Q: The target is a heavy-metal-associated domain-containing protein from Maribellus.

Target sequence: MKKVLFLLLAIGLFACGSAEKKTDAKSAAAAEVTEVSLSIGGMTCEHCVMSVEKGIGSLEGIEAVKVTLSDSTAVVKYNASVLKLDDIKEAVKKRGYEVKSTE

Starting antibody Fv, numbered sequentially along each chain: VH: EVQLVESGAEVKKPGSSVKVSCKASGDSFSSVAYSWVRQAPGQGLEWMGGIFPYFDKTNYAQKFQGRVTITADESTSTAYMELSSLRSEDTAVYYCAREMDNGGFLTLRPSHLAVWGQGTTVTVSS VL: QSALTQPASVSGSLGQSVTISCTGSSSDIGGYSRISWYQQHPGKAPNLMIYDSNRASGVSNRFSGSKSGNTASLTISGLQAEDEADYYCSSSPAVLSYVFGGGTKLTVL

This is the structural model for those sequences.
Amino acid sequence: MKKVLFLLLAIGLFACGSAEKKTDAKSAAAAEVTEVSLSIGGMTCEHCVMSVEKGIGSLEGIEAVKVTLSDSTAVVKYNASVLKLDDIKEAVKKRGYEVKSTE
Amino acid sequence: EVQLVESGAEVKKPGSSVKVSCKASGDSFSSVAYSWVRQAPGQGLEWMGGIFPYFDKTNYAQKFQGRVTITADESTSTAYMELSSLRSEDTAVYYCAREMDNGGFLTLRPSHLAVWGQGTTVTVSS
Amino acid sequence: QSALTQPASVSGSLGQSVTISCTGSSSDIGGYSRISWYQQHPGKAPNLMIYDSNRASGVSNRFSGSKSGNTASLTISGLQAEDEADYYCSSSPAVLSYVFGGGTKLTVL
């Protein structure tokens, strides 16, 4: 009860109260920013890197992107209230590359 | 350390145009955004617009829409601002400014102007 | 016109503290906007001092920034003669978008 109340005050009561968390400016910076690492198949050159970076970076809700050729990864920070991981995967596929895994 | 070096002072007549350059030293020119900010004599700072070269994305303050053009040349690491139809009220110091680096990430969110050029004085007189 | 309101001038004595306010709308200050403070000495370019609540590289710990509601504040403690300058707040409310306050002249007495 007390720990649940503290969790609600620390995590949930601002979220579960009558506060308008759904439509307006809930301060979403911490709650909405999510980082994912994608393992990408088919990247063999710097033009591949640029194509993936531009594909991901053109999506609304992307906050930062870094694609690394040597380990074939894309590290992406995004606003999860605006953009879903599947949209990011689709952007990679649209550029002609395979998403092998995500973490 | 990144430095921004702007082109030299200009004296222009009303109705003409001016193009100011801003050469960035150091790496990662295209991976950060650049802005142009002016300051009339005795006045405050006024944002004009900016560019993110990697994405060729530009935005302009409404006041300057239609008169300002901002471009970048990645091969020379140089940003440009051209202001047309000059008036005496355009007499000011024109600064270029570079957004903060983010550890090699291409950052697509609101930011801060970390590095400033020395300023270019443009005088518009008849 | 300035979307951010700063006092036109503030003053303080050597060794004291001053606070410069910057007030705007909830979209410019109170929300997701990035807030900056710049120092400008006469004839020089602006210099970034504070970004959000962080000090820029090389900036003395006498400078601090904070925000409460729709007001951002720059506090300078242990005032020194060299702190006499103009100070500007700015907001970046969106990608590639900035607004500046009208500036505050700090006089060190």
């Amino acid at each position: 009860m007390k720990k649940v109340l503290f969790l609600l005050l620390a995590i949930g009561l601002f979220a579960c109260g009558s506060a308008e968390k759904k439509t307006d400016a809930k301060s979403a910076a911490a709650a909405e920013v999510t980082e994912v690492s994608l393992s990408i198949g088919g990247m063999t050159c710097e033009h591949c890197v640029m194509s993936v970076e531009k594909g991901i970076g053109s999506l609304e809700g992307i906050e930062a992107v870094k694609v690394t050729l040597s380990d074939s990864t894309a590290v992406v920070k995004y606003n999860a209230s605006v953009l879903k991981l599947d949209d990011i995967k689709e952007a990679v596929k649209k550029r002609g590359y395979e998403v092998k895994s995500t973490e | 350390e990144v430095q921004l070096v702007e082109s030299g002072a200009e004296v222009k007549k009303p109705g003409s145009s001016v193009k100011v350059s801003c050469k960035a030293s150091g790496d990662s020119f295209s991976s950060v955004a650049y802005s142009w900010v002016r300051q009339a004599p005795g006045q405050g700072l006024e944002w004009m617009g900016g560019i993110f070269p990697y994405f060729d994305k530009t935005n302009y303050a409404q006041k300057f829409q239609g008169r300002v053009t901002i471009t970048a040349d990645e091969s020379t690491s140089t940003a440009y601002m051209e202001l047309s139809s000059l008036r005496s009220e355009d007499t000011a110091v024109y600064y270029c400014a570079r957004e903060m680096d983010n550890g090699g990430f291409l950052t697509l969110r609101p930011s801060h102007l970390a590095v400033w050029g020395q300023g270019t004085t443009v005088t518009v007189s008849s | 016109q300035s979307a951010l309101t700063q006092p036109a001038s503030v003053s303080g004595s050597l060794g004291q503290s001053v606070t410069i306010s910057c007030t705007g709308s909830s979209s410019d200050i109170g929300g997701y906007s990035r807030i900056s403070w710049y120092q400008q000495h006469p004839g020089k370019a602006p210099n970034l001092m504070i970004y959000d609540s962080n000090r820029a590289s090389g900036v003395s710990n006498r400078f601090s920034g904070s925000k409460s509601g729709n007001t951002a504040s720059l506090t300078i403690s242990g005032l020194q003669a060299e702190d006499e300058a103009d100070y500007y707040c700015s907001s970046s409310p969106a990608v590639l978008s900035y607004v500046f306050g009208g500036g505050t002249k700090l006089t060190v007495l």

A: All structures and binding effects here are computed predictions, not measurements.

Q: The first trial makes heavy-chain Arg109Tyr with light-chain Tyr32Ser and Ser97Val. Only the arginine has a steady target contact, a salt bridge and packing with Glu63. Could these replacements boost affinity?

A: No, predicted binding stays about level, so the starting design remains the running best. In a different pose, Tyr109 lies against target Glu63 without a salt bridge, and neither light-chain site engages. Packing may be enough in this pose.

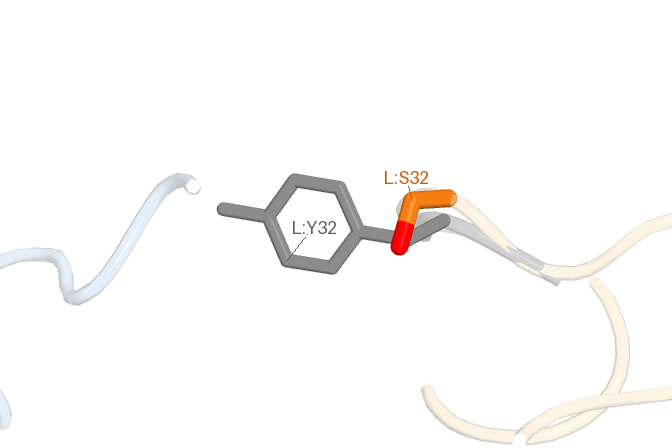
Light-chain Tyr32Ser, old side chain gray and new orange, with no target residue (blue elsewhere) near enough to draw. The close-ups each come from a single predicted structure, whose polar contacts are dashed; the text counts only contacts that most of the models share.

Q: Heavy-chain Leu108 rests on target Gly57 and Ile62 and shares a backbone hydrogen bond with Glu63. Does Leu108His make the antibody a less effective binder?

A: Yes, less effective in the prediction. No reliable pose emerges, but a polar ring may fit poorly where leucine packs.

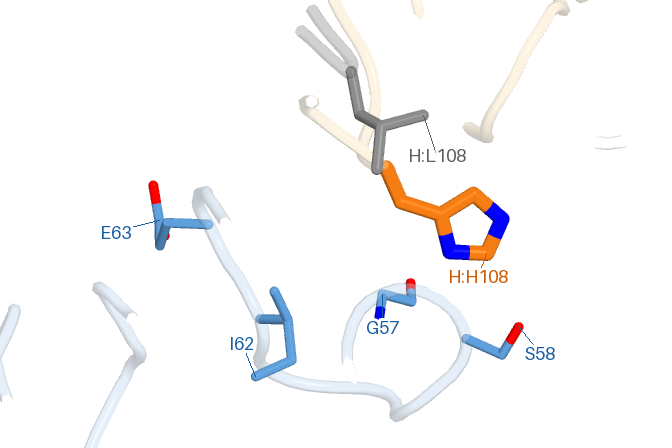
Heavy-chain Leu108His beside target Gly57, Ser58, Ile62 and Glu63.

Q: Heavy-chain Tyr54 touches target Glu53 and Lys54, hydrogen-bonding to the former. Heavy-chain Phe105 covers target Ala64, Val65, Lys66, Val75 and Lys77. Do Tyr54Phe and Phe105Tyr together strengthen or weaken the complex?

A: They weaken the modelled complex and leave its pose uncertain. Removing a bonding hydroxyl at one site or burying one at the other could be responsible.

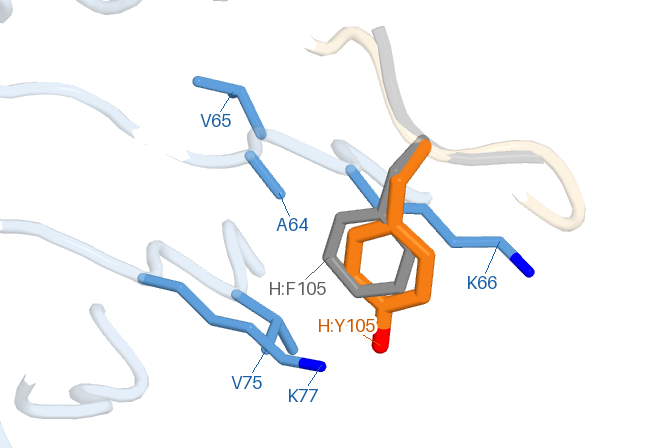
Heavy-chain Phe105Tyr with target Ala64, Val65, Lys66, Val75 and Lys77.

Q: Next to that strand-covering Phe105, heavy-chain Gly104 grazes target Lys66. In the model, do Gly104Glu and Phe105Ile tighten or loosen the complex?

A: They loosen the modelled complex, and no dependable pose results. The loop may need glycine's flexibility, phenylalanine's broad face, or both.

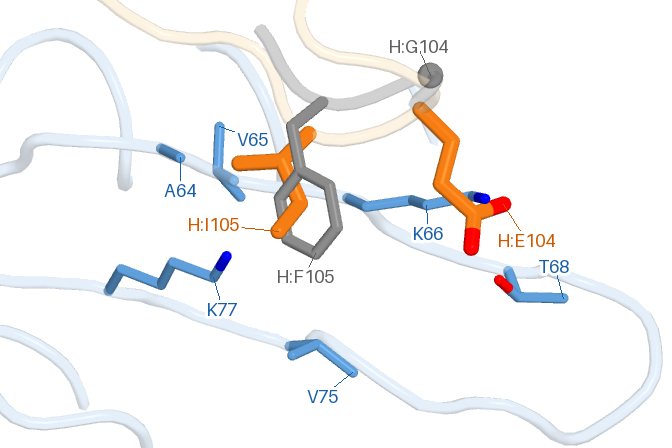
Heavy-chain Gly104Glu and Phe105Ile near target Ala64, Val65, Lys66, Val75 and Lys77.

Q: Light-chain Ser27 and Val95 have no consistent target contact. Could Ser27Asp with Val95Ile boost affinity?

A: Yes, predicted binding improves greatly, making this the running best. Asp27 only brushes target Ser27, and Ile95 has no steady partner. However, the pose shifts, and light-chain Tyr32 now packs against and hydrogen-bonds to target Glu63, so the pair may act indirectly.

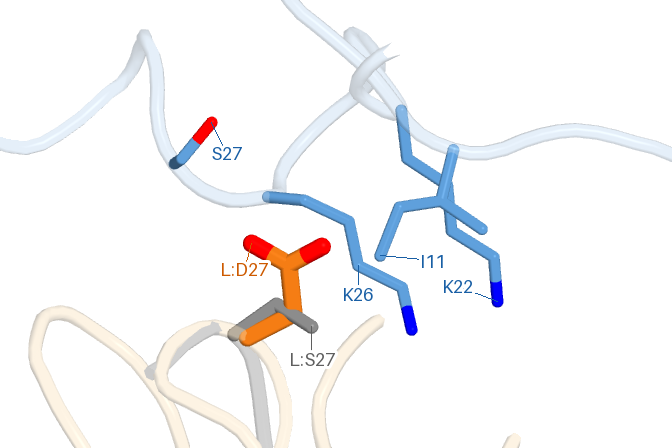
Light-chain Ser27Asp with target Ile11, Lys22, Lys26 and Ser27.

Q: Light-chain Ile35 also lacks a stable target contact. Does Ile35Leu make binding less effective?

A: No, it is predicted to be more effective, and this becomes the running best. Leu35 stays off the target, while the pose moves and light-chain Tyr32 loses its hold on target Glu63. The contacts do not explain the gain.

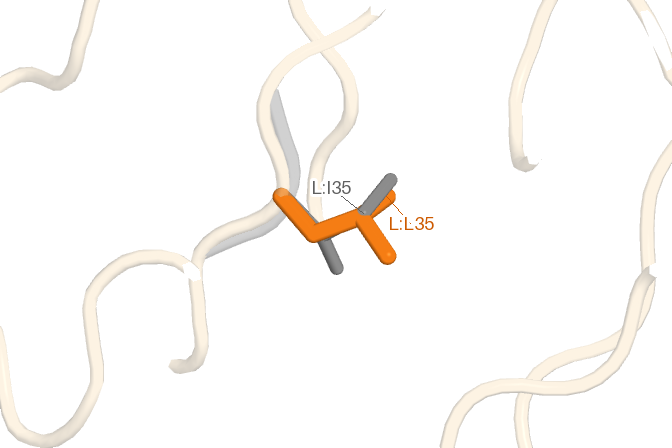
Light-chain Ile35Leu, with no target residue close enough to show.

Q: Heavy-chain Tyr54 now touches target Met50 as well as Glu53 and Lys54, while light-chain Asp52 and Asn54 have no regular target partners. Does heavy-chain Tyr54Leu with light-chain Asp52Asn and Asn54Arg strengthen or weaken the complex?

A: It weakens the predicted complex greatly. In a different pose, Leu54 touches the same three residues but cannot hydrogen-bond to Glu53. That loss may matter, as may the light chain's more positive charge.

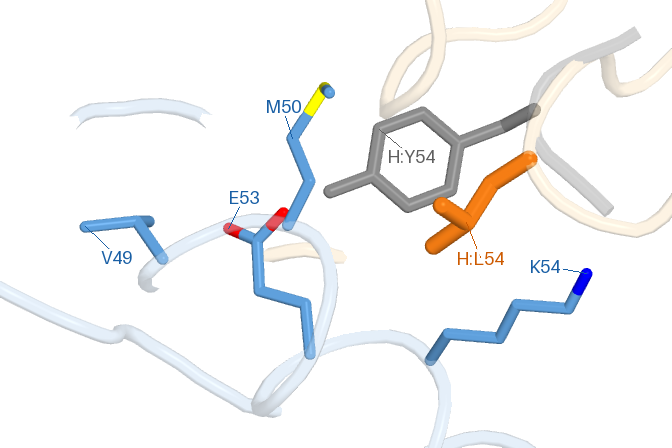
Heavy-chain Tyr54Leu against target Val49, Met50, Glu53 and Lys54.

Q: Heavy-chain Phe55 leans on target Lys54 and Gly57, and light-chain Asp27 now has no steady contact. Do Phe55Leu and Asp27His tighten or loosen the modelled complex?

A: They loosen it sharply in the model. The pose shifts, neither new residue holds the target, and heavy-chain Leu108 stops packing against target Glu63. Leucine may lack the ring's reach to the helix, though its effect is not isolated.

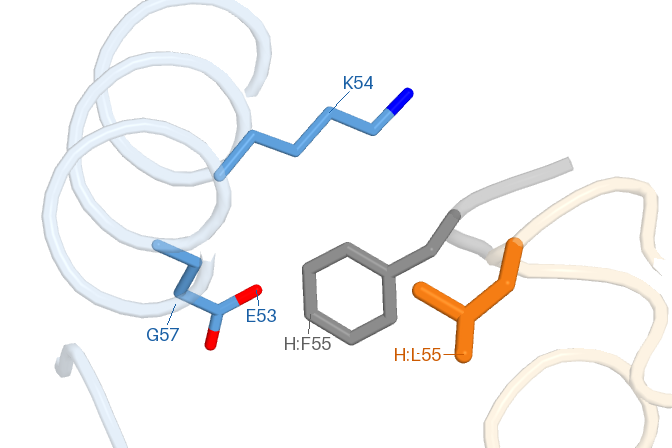
Heavy-chain Phe55Leu near target Glu53, Lys54 and Gly57.

Q: Heavy-chain Tyr54 hydrogen-bonds to target Glu53, and heavy-chain Gly104 skims target Lys66. Could Tyr54Phe with Gly104Leu boost affinity?

A: No, expected binding drops steeply. Phe54 keeps the helix packing and Leu104 meets Lys66, but the pose shifts and two hydrogen bonds vanish: the one to Glu53, and one from the heavy-chain Gly103 backbone to Lys66. Extra packing apparently cannot replace them.

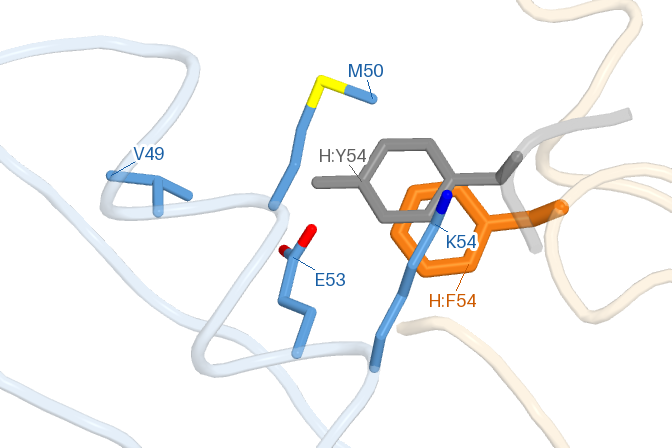
Heavy-chain Tyr54Phe with target Val49, Met50, Glu53 and Lys54.

Q: In the running best, heavy-chain Arg109 lies against target Glu63 without a salt bridge. Does Arg109Leu make the binder less effective?

A: Yes, far less effective by prediction. Leu109 still touches Glu63, but the pose shifts and heavy-chain Leu108 loses its packing there. This acidic site may prefer a polar tip, which both arginine and the earlier tyrosine offer.

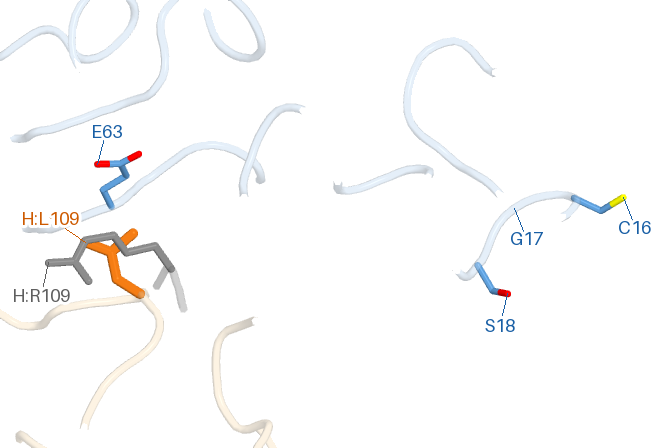
Heavy-chain Arg109Leu with target Cys16, Gly17, Ser18 and Glu63.

Q: Heavy-chain Leu108 contacts target Gly57, Ile62 and Glu63, while light-chain Asp52 has no lasting contact. Do Leu108Ile and Asp52Glu strengthen or weaken the complex?

A: They weaken the computed complex greatly. In a shifted pose, Ile108 keeps Gly57 and the backbone bond to Glu63, but no longer packs against Ile62 or Glu63. Glu52 stays unengaged. Isoleucine's branching near the backbone may spoil the fit, though either replacement could contribute.

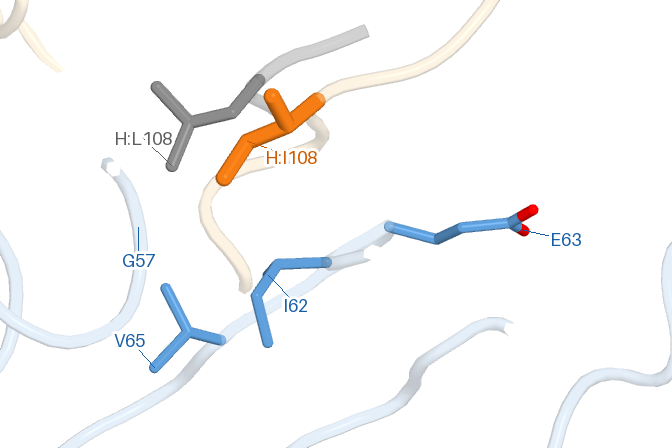
Heavy-chain Leu108Ile beside target Gly57, Ile62, Glu63 and Val65.

Q: This trial combines heavy-chain Glu99Gly with light-chain Asp27Ser and Tyr32Ser. The tyrosine just reaches target Glu63, and the acidic residues lack steady contacts. In the model, does the complex tighten or loosen?

A: The modelled complex tightens, giving a new running best. None of the new residues engages the target, but the pose shifts. Heavy-chain Lys57 now hydrogen-bonds to the backbones of target Gly57 and Leu59 and rests on Ser58, while heavy-chain Leu108 leaves target Gly57. The new bonds at the helix end plausibly explain the gain.

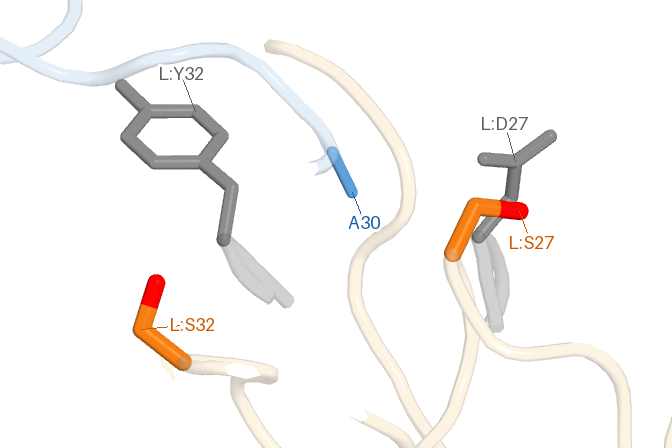
Light-chain Tyr32Ser and Asp27Ser with target Ala30.

Q: Heavy-chain Tyr54 still packs against target Glu53 and Lys54 and hydrogen-bonds to Glu53. Could Tyr54Lys boost affinity?

A: No, predicted binding falls. The new lysine forms a salt bridge with Glu53, which heavy-chain Phe55 now touches too, but tyrosine's packing is gone. A charge pair seems a poor substitute for a ring with a hydroxyl.

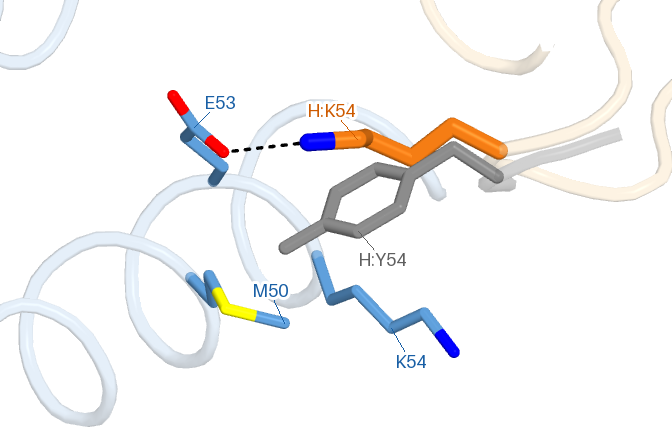
Heavy-chain Tyr54Lys near target Met50, Glu53 and Lys54.

Q: Light-chain Ser97 has no persistent target contact. Does Ser97Thr make binding less effective?

A: No, it is predicted to be about equally effective, and the running best stands. Thr97 also stays off the target, so its extra methyl probably matters little.

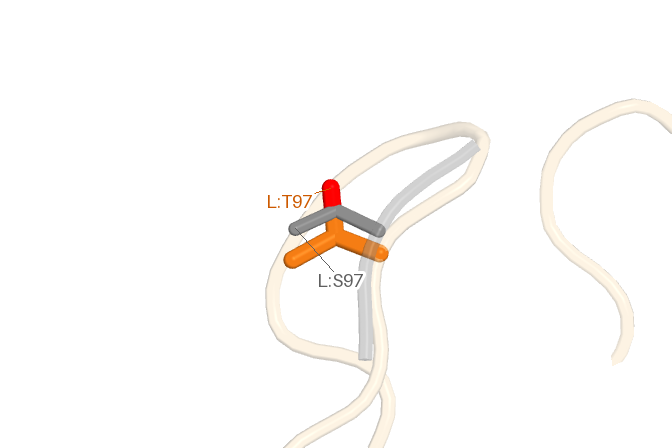
Light-chain Ser97Thr, with no target residue within drawing range.

Q: Heavy-chain Gly99Glu and light-chain Ser33Gly and Pro93Val all replace residues without steady target contacts. Do they strengthen or weaken the complex?

A: They weaken the predicted complex greatly. The new residues remain unengaged, but the pose shifts. Heavy-chain Tyr54 and Leu108 regain target Met50 and Gly57 respectively, while heavy-chain Lys57 loses its grip on the helix end. This suggests Gly99 helps position that lysine, although the light-chain replacements could also reshape their loops.

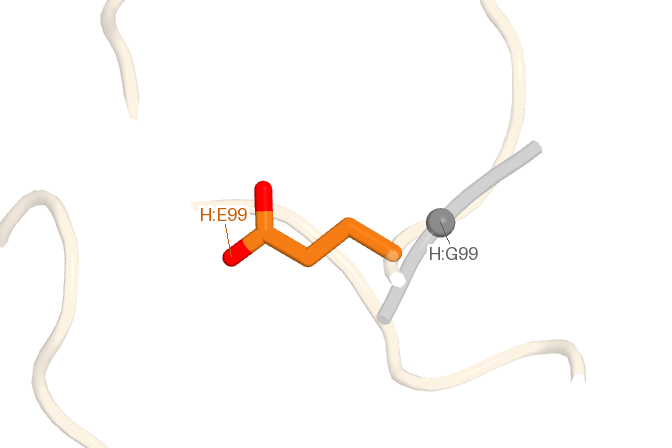
Heavy-chain Gly99Glu, with no target residue near enough to appear.

Q: Which design is best overall?

A: The one carrying heavy-chain Glu99Gly and light-chain Tyr32Ser, Ile35Leu and Val95Ile, with light-chain Ser27 restored. It is predicted to bind far better than the start, with a confidently modelled interface.

Its sequence: VH: EVQLVESGAEVKKPGSSVKVSCKASGDSFSSVAYSWVRQAPGQGLEWMGGIFPYFDKTNYAQKFQGRVTITADESTSTAYMELSSLRSEDTAVYYCARGMDNGGFLTLRPSHLAVWGQGTTVTVSS VL: QSALTQPASVSGSLGQSVTISCTGSSSDIGGSSRLSWYQQHPGKAPNLMIYDSNRASGVSNRFSGSKSGNTASLTISGLQAEDEADYYCSSSPAILSYVFGGGTKLTVL

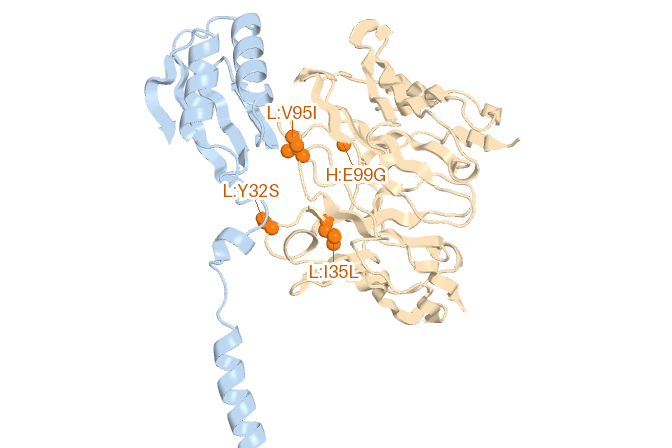
The final complex, target pale blue and binder pale orange, with side chains that differ from the start as orange spheres.

Q: What does this target want from a binder?

A: At the target helix, the predictions favor heavy-chain Tyr54 for its ring and hydroxyl, an aromatic Phe55, and Lys57 placed to hydrogen-bond to the backbone.

Along the strands, they favor a flexible heavy-chain Gly103 and Gly104, a broad nonpolar Phe105, and Leu106 and Leu108 pairing backbones with target Val65 and Glu63. In the final model, Glu63 also forms a salt bridge with heavy-chain Arg109 and touches light-chain Ile95.

They disfavor lysine at heavy-chain 54, histidine at 108 and leucine at 109. Combined replacements also caution against losing the aromatic rings or Tyr54's hydroxyl. Every predicted gain comes from sites with little or no prior target contact, which favors preserving the central contacts while varying the residues around them.